# Reading a minibinder's interface with an FHA domain-containing protein

The starting design is an 86-residue minibinder with three helices, and its target is an FHA domain-containing protein from a Chloroflexota bacterium.

Target sequence: MDTFSTRHMDIQDSGSAMPDHLPPLESDQHILLVFTEQNQHIQFSLDHQMVLGRRCPDNSQPPDVDLATFGAYPAGVSRRHCVLRREAGKLIVMDLGSSNGTKVNDYRLTPHSPFQIVNGDALWLGRLQAWIYFKA

Starting binder: QPNRLSERTRELIERLHRVLRFWRRELARGGDREIIAEFAAEFERLFAELKEAAAEDQKNGNPSSSIYVALYPLYYQFQELREESQ

Backbone model:
Amino acid sequence: MDTFSTRHMDIQDSGSAMPDHLPPLESDQHILLVFTEQNQHIQFSLDHQMVLGRRCPDNSQPPDVDLATFGAYPAGVSRRHCVLRREAGKLIVMDLGSSNGTKVNDYRLTPHSPFQIVNGDALWLGRLQAWIYFKA
Amino acid sequence: QPNRLSERTRELIERLHRVLRFWRRELARGGDREIIAEFAAEFERLFAELKEAAAEDQKNGNPSSSIYVALYPLYYQFQELREESQ
Repeated sequence: MDTFSTRHMDIQDSGSAMPDHLPPLESDQHILLVFTEQNQHIQFSLDHQMVLGRRCPDNSQPPDVDLATFGAYPAGVSRRHCVLRREAGKLIVMDLGSSNGTKVNDYRLTPHSPFQIVNGDALWLGRLQAWIYFKA
Repeated sequence: QPNRLSERTRELIERLHRVLRFWRRELARGGDREIIAEFAAEFERLFAELKEAAAEDQKNGNPSSSIYVALYPLYYQFQELREESQ
């Protein structure tokens, strides 16, 4: 246990190791998406389900979570791309027949089939990638 | 216009997620103490490198807020896994 425990404590002591301006999840209902290539993030409350996608000016059925500002259009994100849903303490994603598909890590989803997301998974909407975080 | 993270910073973030994923898999298999200690040490080494890469990105004109986007979720998962691994 030479320096490893000390280095862990030193992360806490090195000042800005854990910045205060990116807050933790606000509640058990919140989902955090981190778009590392875009250097952005979004946090939203998820009670039952929310459609993720790209809002367009003439979209009569917009998504619940609009990803347009994260470069969703050039990444091939559909207007209503996938849905996130809570089921019995689990987080489920389902592709809604998107043009460019949805992946979780390396697994491409079958459209309209539910798939369980694990905390910290990579979620791909077309070529747009986010790391997804939540409380179980 | 948000600035892009450097390739080095993005690579470190991906490697850290992979370490966390393999750590979770080891816990599901019974949690060998020496293997878990190796994952924890690797996480700490890579996280220190990430902080340095992020600081260099900031010096090279990236906005300071962009550097912290990934640090918080990674550190929280590390703490969660450490507590679970006891």

On binder helix 1, I13, E14 and H17 lie against the target's strand residue W131, and H17 hydrogen-bonds to target Y133. Helix 3 runs from the target's strand residues V34, N39, H41 and Y133 to its loop around M18 and P19. Binder L5, in a loop, meets target T36, and K51 on helix 2 meets target A17.

Every structure and binding outcome here is a prediction, with no affinity measurement behind it. Each trial mutates the reference, meaning the best binder so far, which is initially the starting design.

## Trial 1: R4N + H17N

What happens when two binder residues become asparagine? R4 only grazes target E37, while H17 rests on target W131 and hydrogen-bonds to Y133.

Predicted binding is greatly reduced, and the model finds no reliable pose. H17 has more contact to lose, but a paired change cannot assign the blame.

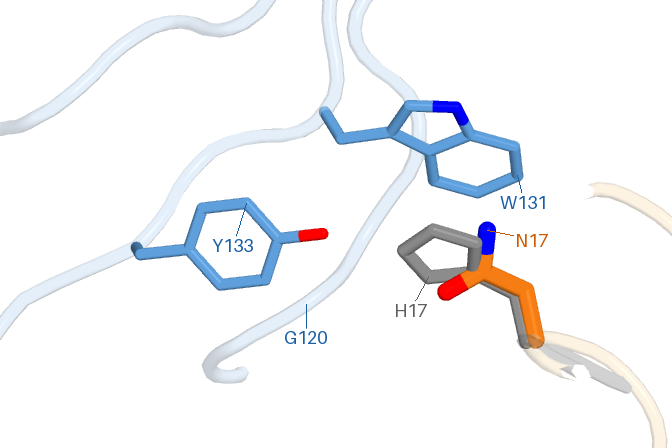
H17N, overlaid on the reference pose near target G120, W131 and Y133, with the old side chain gray, the new one orange and target residues blue. Only one of the repeated predictions is pictured each time, with dashes for its possible hydrogen bonds; the discussion ignores those that don't recur across predictions.

## Trial 2: L5H + V69A

How does the binder respond to L5H + V69A? L5 touches target T36, and V69 on helix 3 sits against target V34 and H41.

The variant is far less likely to bind, by the model, and has no dependable placement. Histidine is more polar than leucine and alanine fills less space than valine, so either could weaken the packing.

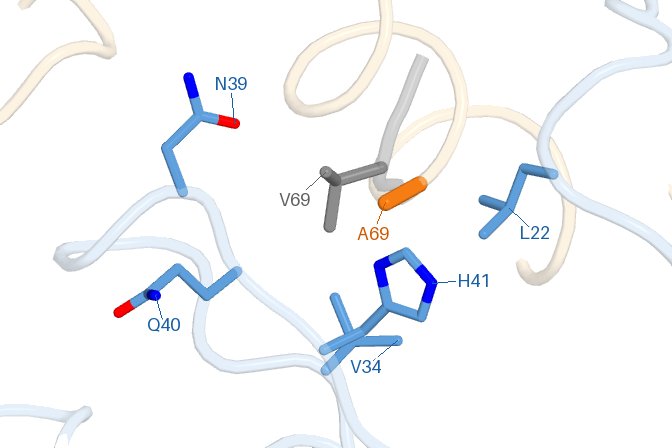
V69A, overlaid on the reference pose near target V34, N39 and H41.

## Trial 3: H17M

Can methionine take over from H17, which contacts target W131 and hydrogen-bonds to Y133?

H17M is a much poorer predicted binder, with no convincing pose. This mutation stands alone, so position 17 itself matters. Methionine offers nonpolar surface but probably misses the ring's shape and hydrogen bonding.

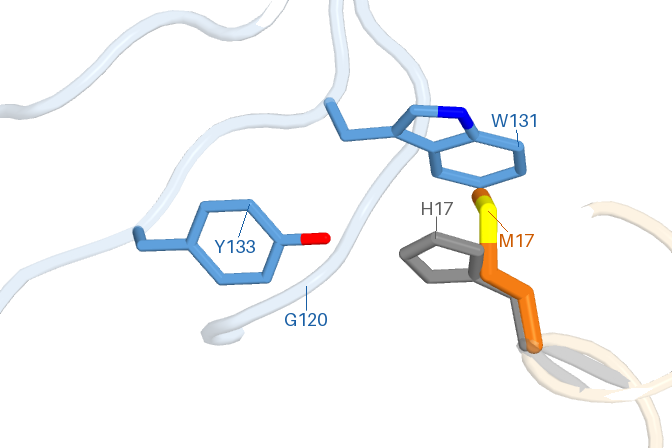
H17M, overlaid on the reference pose beside target W131 and Y133.

## Trial 4: Y75Q

What does glutamine do in place of Y75, the helix 3 tyrosine lying against target M18?

Predicted binding is essentially unchanged, and the reference stays. The pose shifts and Q75 meets target I11 instead, suggesting that this design does not depend on a ring here.

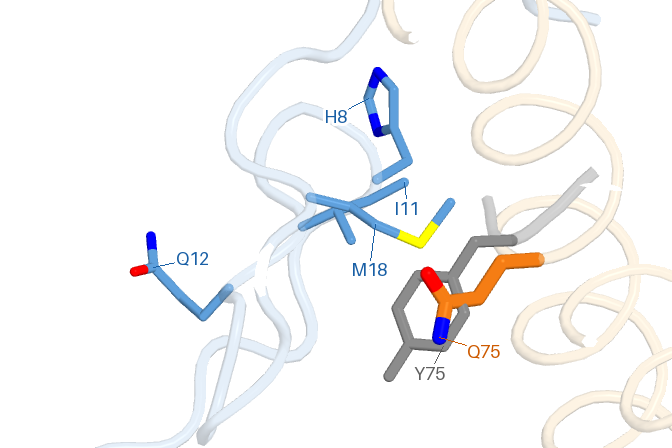
Y75Q with target H8, I11, Q12 and M18.

## Trial 5: H17Q

Is glutamine, which can donate and accept hydrogen bonds, a substitute for H17 at target W131 and Y133?

The model makes H17Q far less likely to bind and cannot place it reliably. Hydrogen-bonding ability alone seems insufficient, perhaps because a flexible amide lacks the ring's fixed geometry.

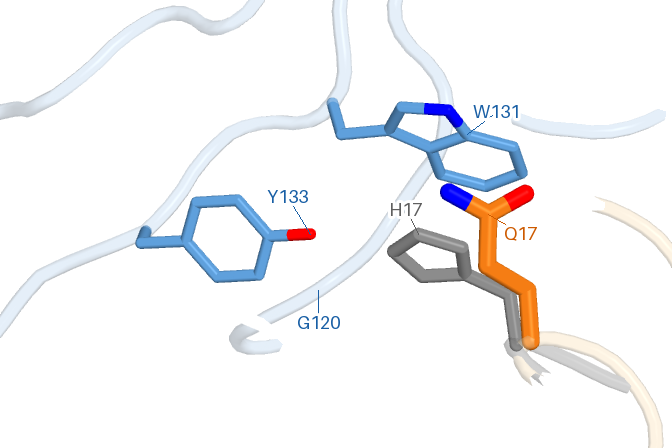
H17Q, overlaid on the reference pose beside target W131 and Y133.

## Trial 6: P73M

What follows when P73, a proline within helix 3 that touches target Y133, becomes methionine?

Predicted binding is greatly improved, and P73M becomes the reference. M73 keeps Y133 and also reaches target P24 and L32. As the pose shifts, binder S64 gains a hydrogen bond to target N39, while binder S66 loses its backbone bond to N39 and bonds to the backbone of target Q40 and H41.

The longer side chain plausibly fills a hydrophobic patch beyond proline's reach. Removing proline also restores a backbone NH, which may steady the helix.

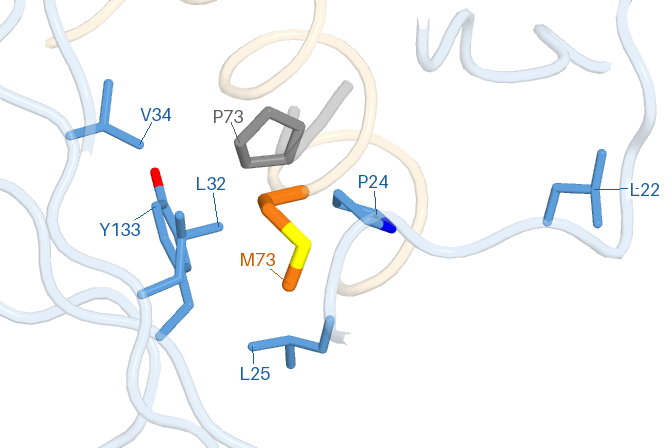
P73M among target P24, L25, L32 and Y133.

## Trial 7: R29Q

Does it matter if R29, a helix 1 residue with no lasting target contact, becomes glutamine?

Predicted binding stays about level, so the reference is kept. The pose moves, but Q29 makes no lasting contact either, which fits a position outside the interface.

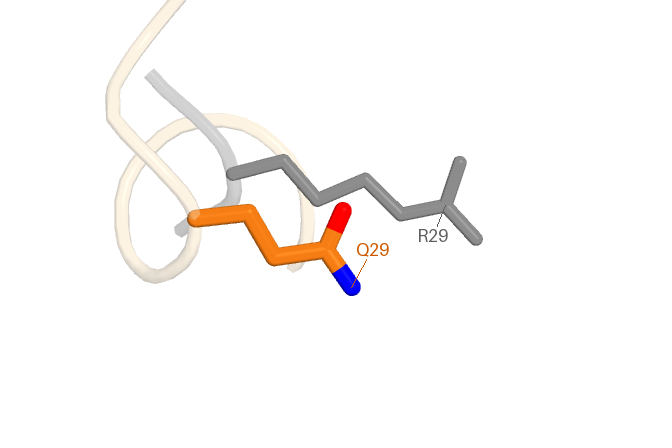
R29Q, with no target residue near enough to draw.

## Trial 8: H17L

How does leucine fare at position 17? In the present reference, H17 touches target G120 as well as W131 and still hydrogen-bonds to Y133.

H17L is a far poorer predicted binder and yields no trustworthy pose. Leucine is neither flat nor able to hydrogen-bond through its side chain, and either lack could matter.

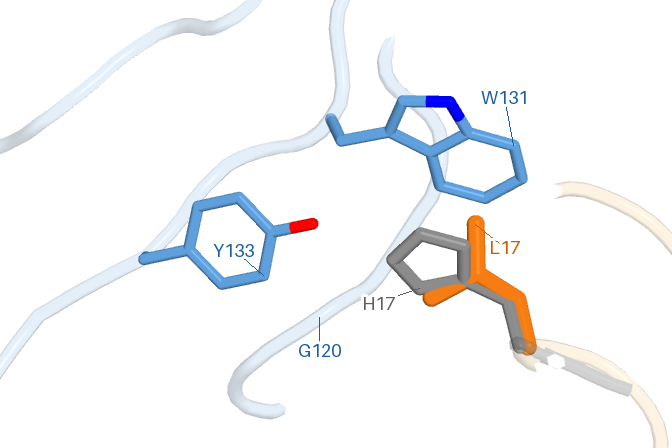
H17L, overlaid on the reference pose near target G120, W131 and Y133.

## Trial 9: R21A

What if R21 is cut back to alanine? One helical turn beyond H17, it leans on the target's loop residue N105 and hydrogen-bonds to it.

Predicted binding is reduced. A21 has no persistent contact, and the pose shifts, bringing binder L71 against target I11. That new contact apparently does not make up for arginine's hold on N105.

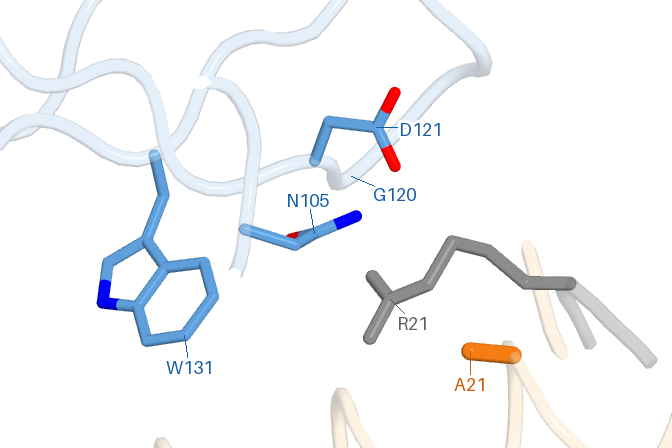
R21A with target N105, G120, D121 and W131.

## Trial 10: H17W

What does a larger ring system do where H17 meets target G120, W131 and Y133?

Predicted binding drops sharply with H17W, and no reliable pose emerges. Tryptophan has a flat face and an NH, but it may be too bulky, or hold that NH in the wrong place.

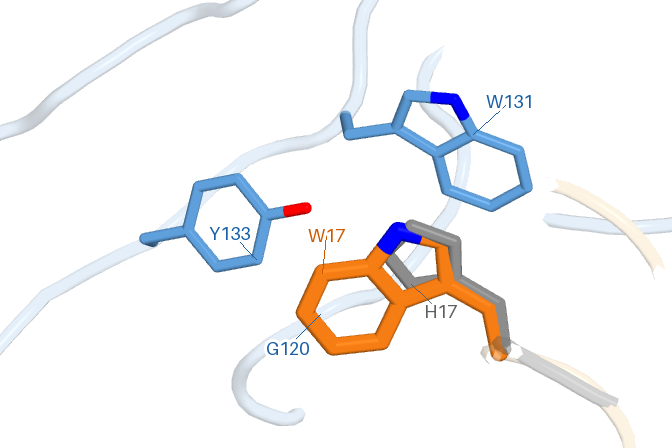
H17W, overlaid on the reference pose near target G120, W131 and Y133.

## Trial 11: R21E

What comes of reversing the charge of R21, the hydrogen-bond partner of target N105?

R21E is less likely to bind, by the model. The shorter glutamate only brushes N105, with no hydrogen bond. Nearby target D121 could repel it, but since neutral alanine also does worse, losing arginine's contact is the simpler explanation.

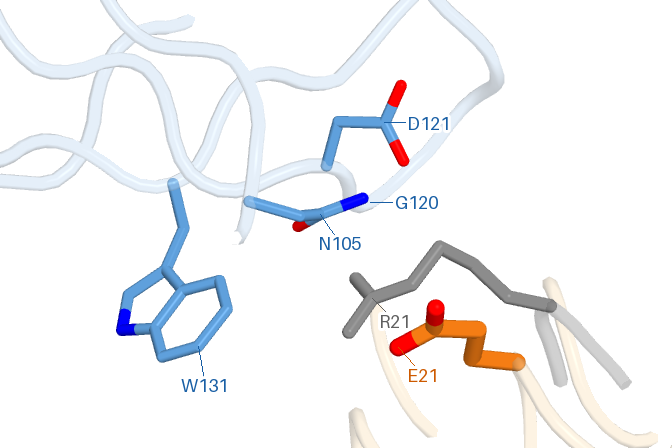
R21E with target N105 and D121.

## Trial 12: H17F

Can phenylalanine's ring do the work of H17 against target G120, W131 and Y133?

By the model, H17F is much less likely to bind, and its placement is uncertain. Phenylalanine is flat but somewhat larger and cannot form the hydrogen bond to Y133, so aromatic character alone appears insufficient.

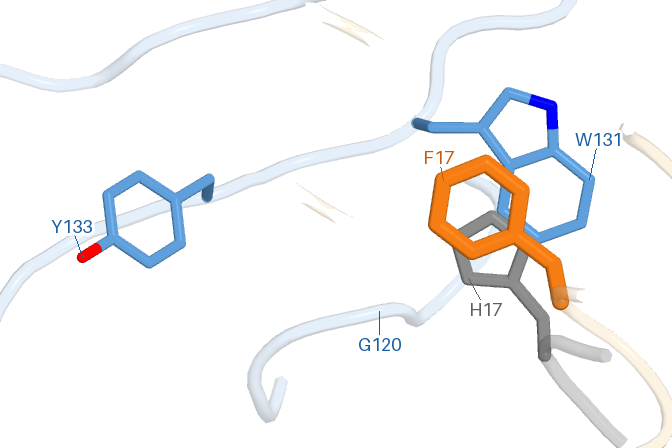
H17F with target G120, W131 and Y133.

## Trial 13: R21H + F78L

How do R21H and F78L act together? R21 holds target N105, while F78 on helix 3 has no regular target contact.

The pair gives a poorer predicted binder. In a shifted pose, H21 only skims N105 and L78 has no regular contact either. The weakened N105 contact fits the earlier results at 21, though F78L might also affect the binder's own packing.

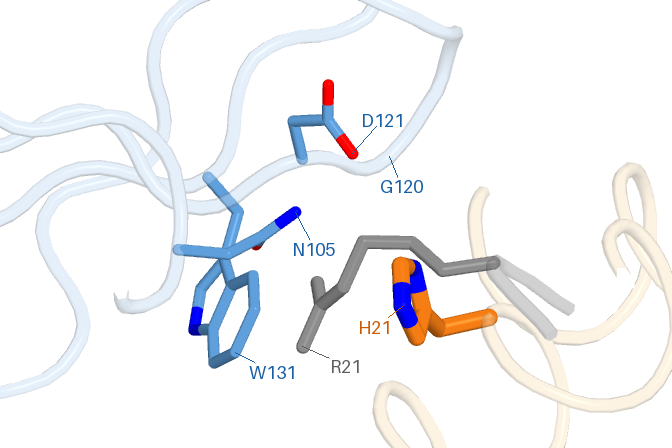
R21H with target N105, G120, D121 and W131.

## Trial 14: H17V

What about a compact, branched valine where H17 touches target G120 and W131 and bonds to Y133?

Predicted binding falls steeply for H17V, with no credible pose. Valine cannot supply the hydrogen bond and is probably too short to reproduce the packing.

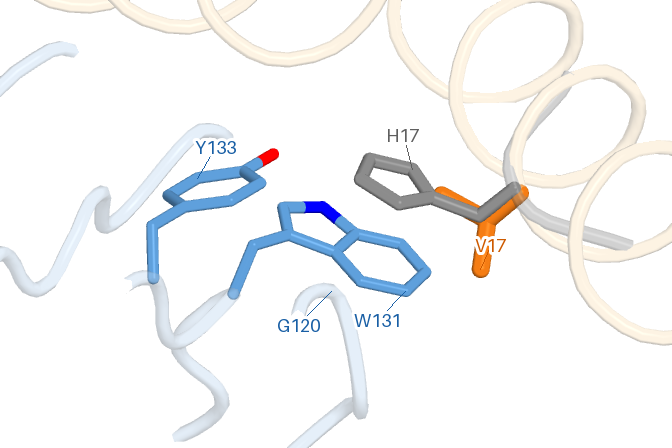
H17V, overlaid on the reference pose near target G120, W131 and Y133.

## Trial 15: Q79W

What does tryptophan do at Q79, a position late in helix 3 with no sustained target contact?

Q79W is far more likely to bind, by the model, and is carried forward alongside P73M. W79 lies against the target loop at S16, A17 and M18. The pose shifts: binder I67, V69 and Y75 gain contacts with target T36, F4 and P19 respectively, while binder L5 leaves target N39 and binder I13 leaves target T36.

The broad indole ring probably extends the interface by covering loop surface that glutamine leaves unused.

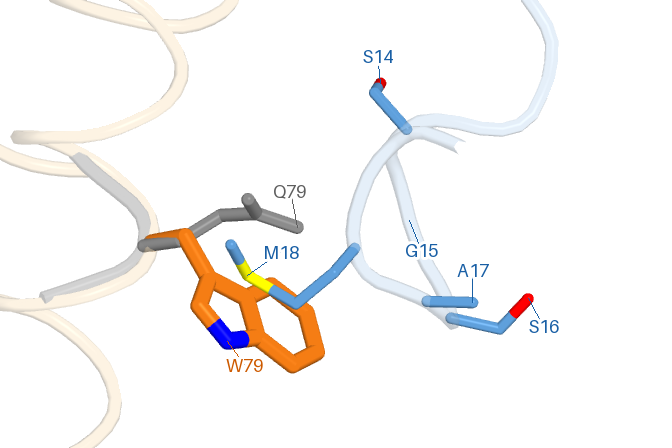
Q79W beside target S16, A17 and M18, with the old binder overlaid on the new pose.

## Trial 16: R21Q + I67L

What results from R21Q + I67L? R21 rests on and hydrogen-bonds to target N105, and I67 on helix 3 touches target T36.

Predicted binding is reduced. Q21 keeps the hydrogen bond but not the packing, and L67 only grazes target M9 and N39. Binder N3, R4 and L5 gain contacts around target E37 and N39, while binder R10 loses its salt bridge to E37. A hydrogen bond at 21 may not be enough, but I67L could equally be responsible.

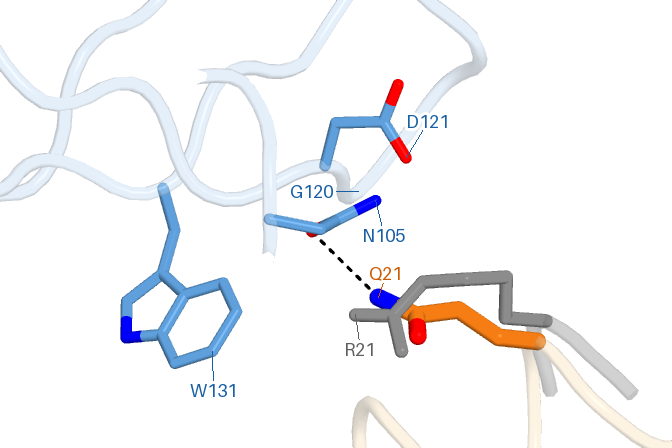
R21Q with target N105, G120, D121 and W131.

## Trial 17: V69I + Q77I

What happens with two new isoleucines on helix 3? V69 now touches target F4 and L32, and Q77 lies against target Y133.

This is a better predicted binder, and both mutations enter the reference. I69 contacts target P24, L32 and H41, while I77 keeps Y133 and adds target N119. The pose shifts, bringing binder N3 and L5 to target N39 and binder I13 to target T36. Binder I67, Y72 and M73 lose target T36, L22 and L32 respectively.

More nonpolar bulk plausibly fits this largely hydrophobic surface, but neither mutation can be credited separately.

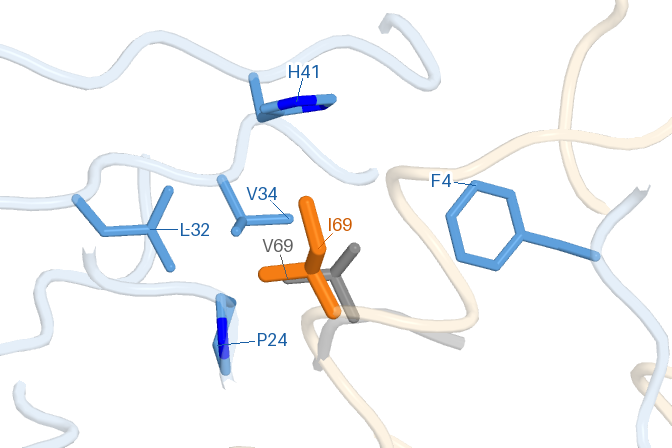
V69I among target F4, P24, L32, V34 and H41.

## Trial 18: H17Y + Y75Q

What if the binder gains a tyrosine at 17 and loses one at 75? H17 touches target G120, W131 and Y133 and hydrogen-bonds to the last, while Y75 now meets target I11 and P19.

Predicted binding is greatly reduced, and the model settles on no pose. H17Y is the likelier cause, as tyrosine places its polar group much farther out than histidine does. Y75Q is neutral in trial 4, although its surroundings have since changed.

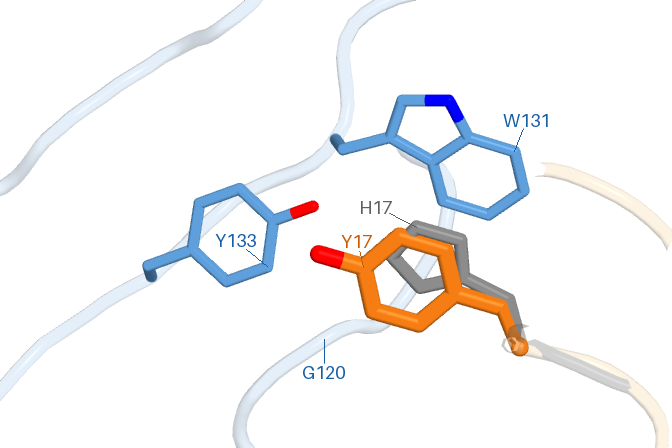
H17Y, overlaid on the reference pose near target G120, W131 and Y133.

## Trial 19: Y68F

What is the effect of removing the hydroxyl from Y68, which sits on helix 3 against target F4 and M9?

Predicted binding is about the same, and the reference stands. The pose shifts, leaving F68 in only faint contact with target S5 and M9. The hydroxyl seems dispensable, though the contacts do not explain why looser packing costs so little.

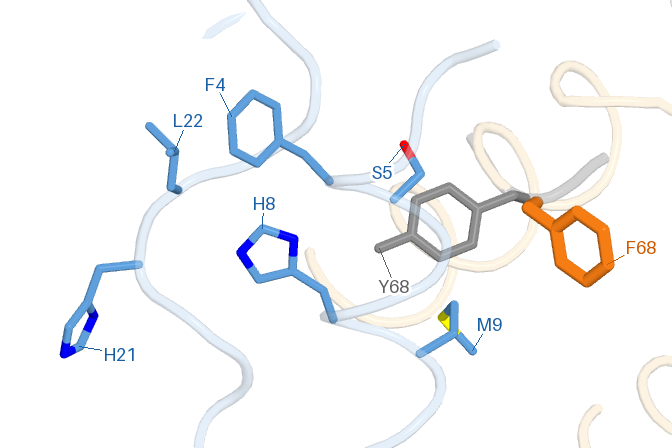
Y68F with target F4, S5, H8 and M9.

## The best design

The best design is the one from trial 17, carrying V69I + P73M + Q77I + Q79W. It is a far better predicted binder than the start, with a confidently modelled interface.

Final binder: QPNRLSERTRELIERLHRVLRFWRRELARGGDREIIAEFAAEFERLFAELKEAAAEDQKNGNPSSSIYIALYMLYYIFWELREESQ

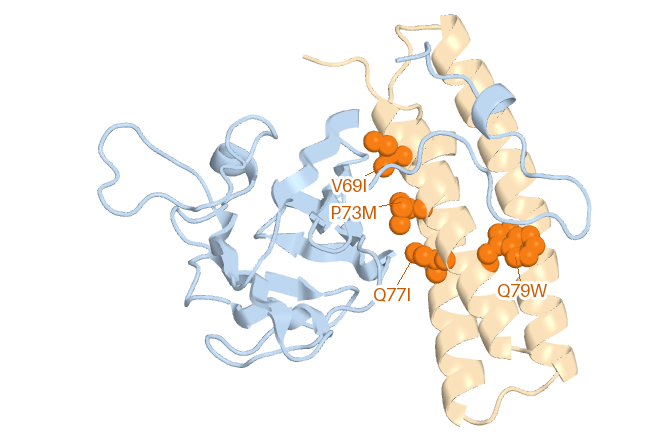
The final complex, with the target pale blue, the binder pale orange and side chains that differ from the start as orange spheres.

## What this target wants

On helix 1, the predictions favor histidine at 17, fitted against target G120 and W131 and hydrogen-bonded to Y133. Every variant replacing it loses a reliable pose, suggesting a need for both a compact ring and well-placed polar atoms. They also favor arginine at 21, long enough to lie against target N105 while bonding to it.

On helix 3, they favor substantial nonpolar side chains: methionine at 73 against target P24, L25 and Y133, and tryptophan at 79 over the target's S16 to M18 loop. Isoleucines at 69 and 77 are favored as a pair. Polar contacts border this packing in the final model, including binder S64 and S66 with target N39 and H41, and binder R4 and R10 with target E37, though their individual worth is untested.

R29Q, Y68F and, in the starting design, Y75Q make little predicted difference. The predictions argue against replacing H17, shortening R21 or reversing its charge, keeping proline at 73, and combining L5H with V69A.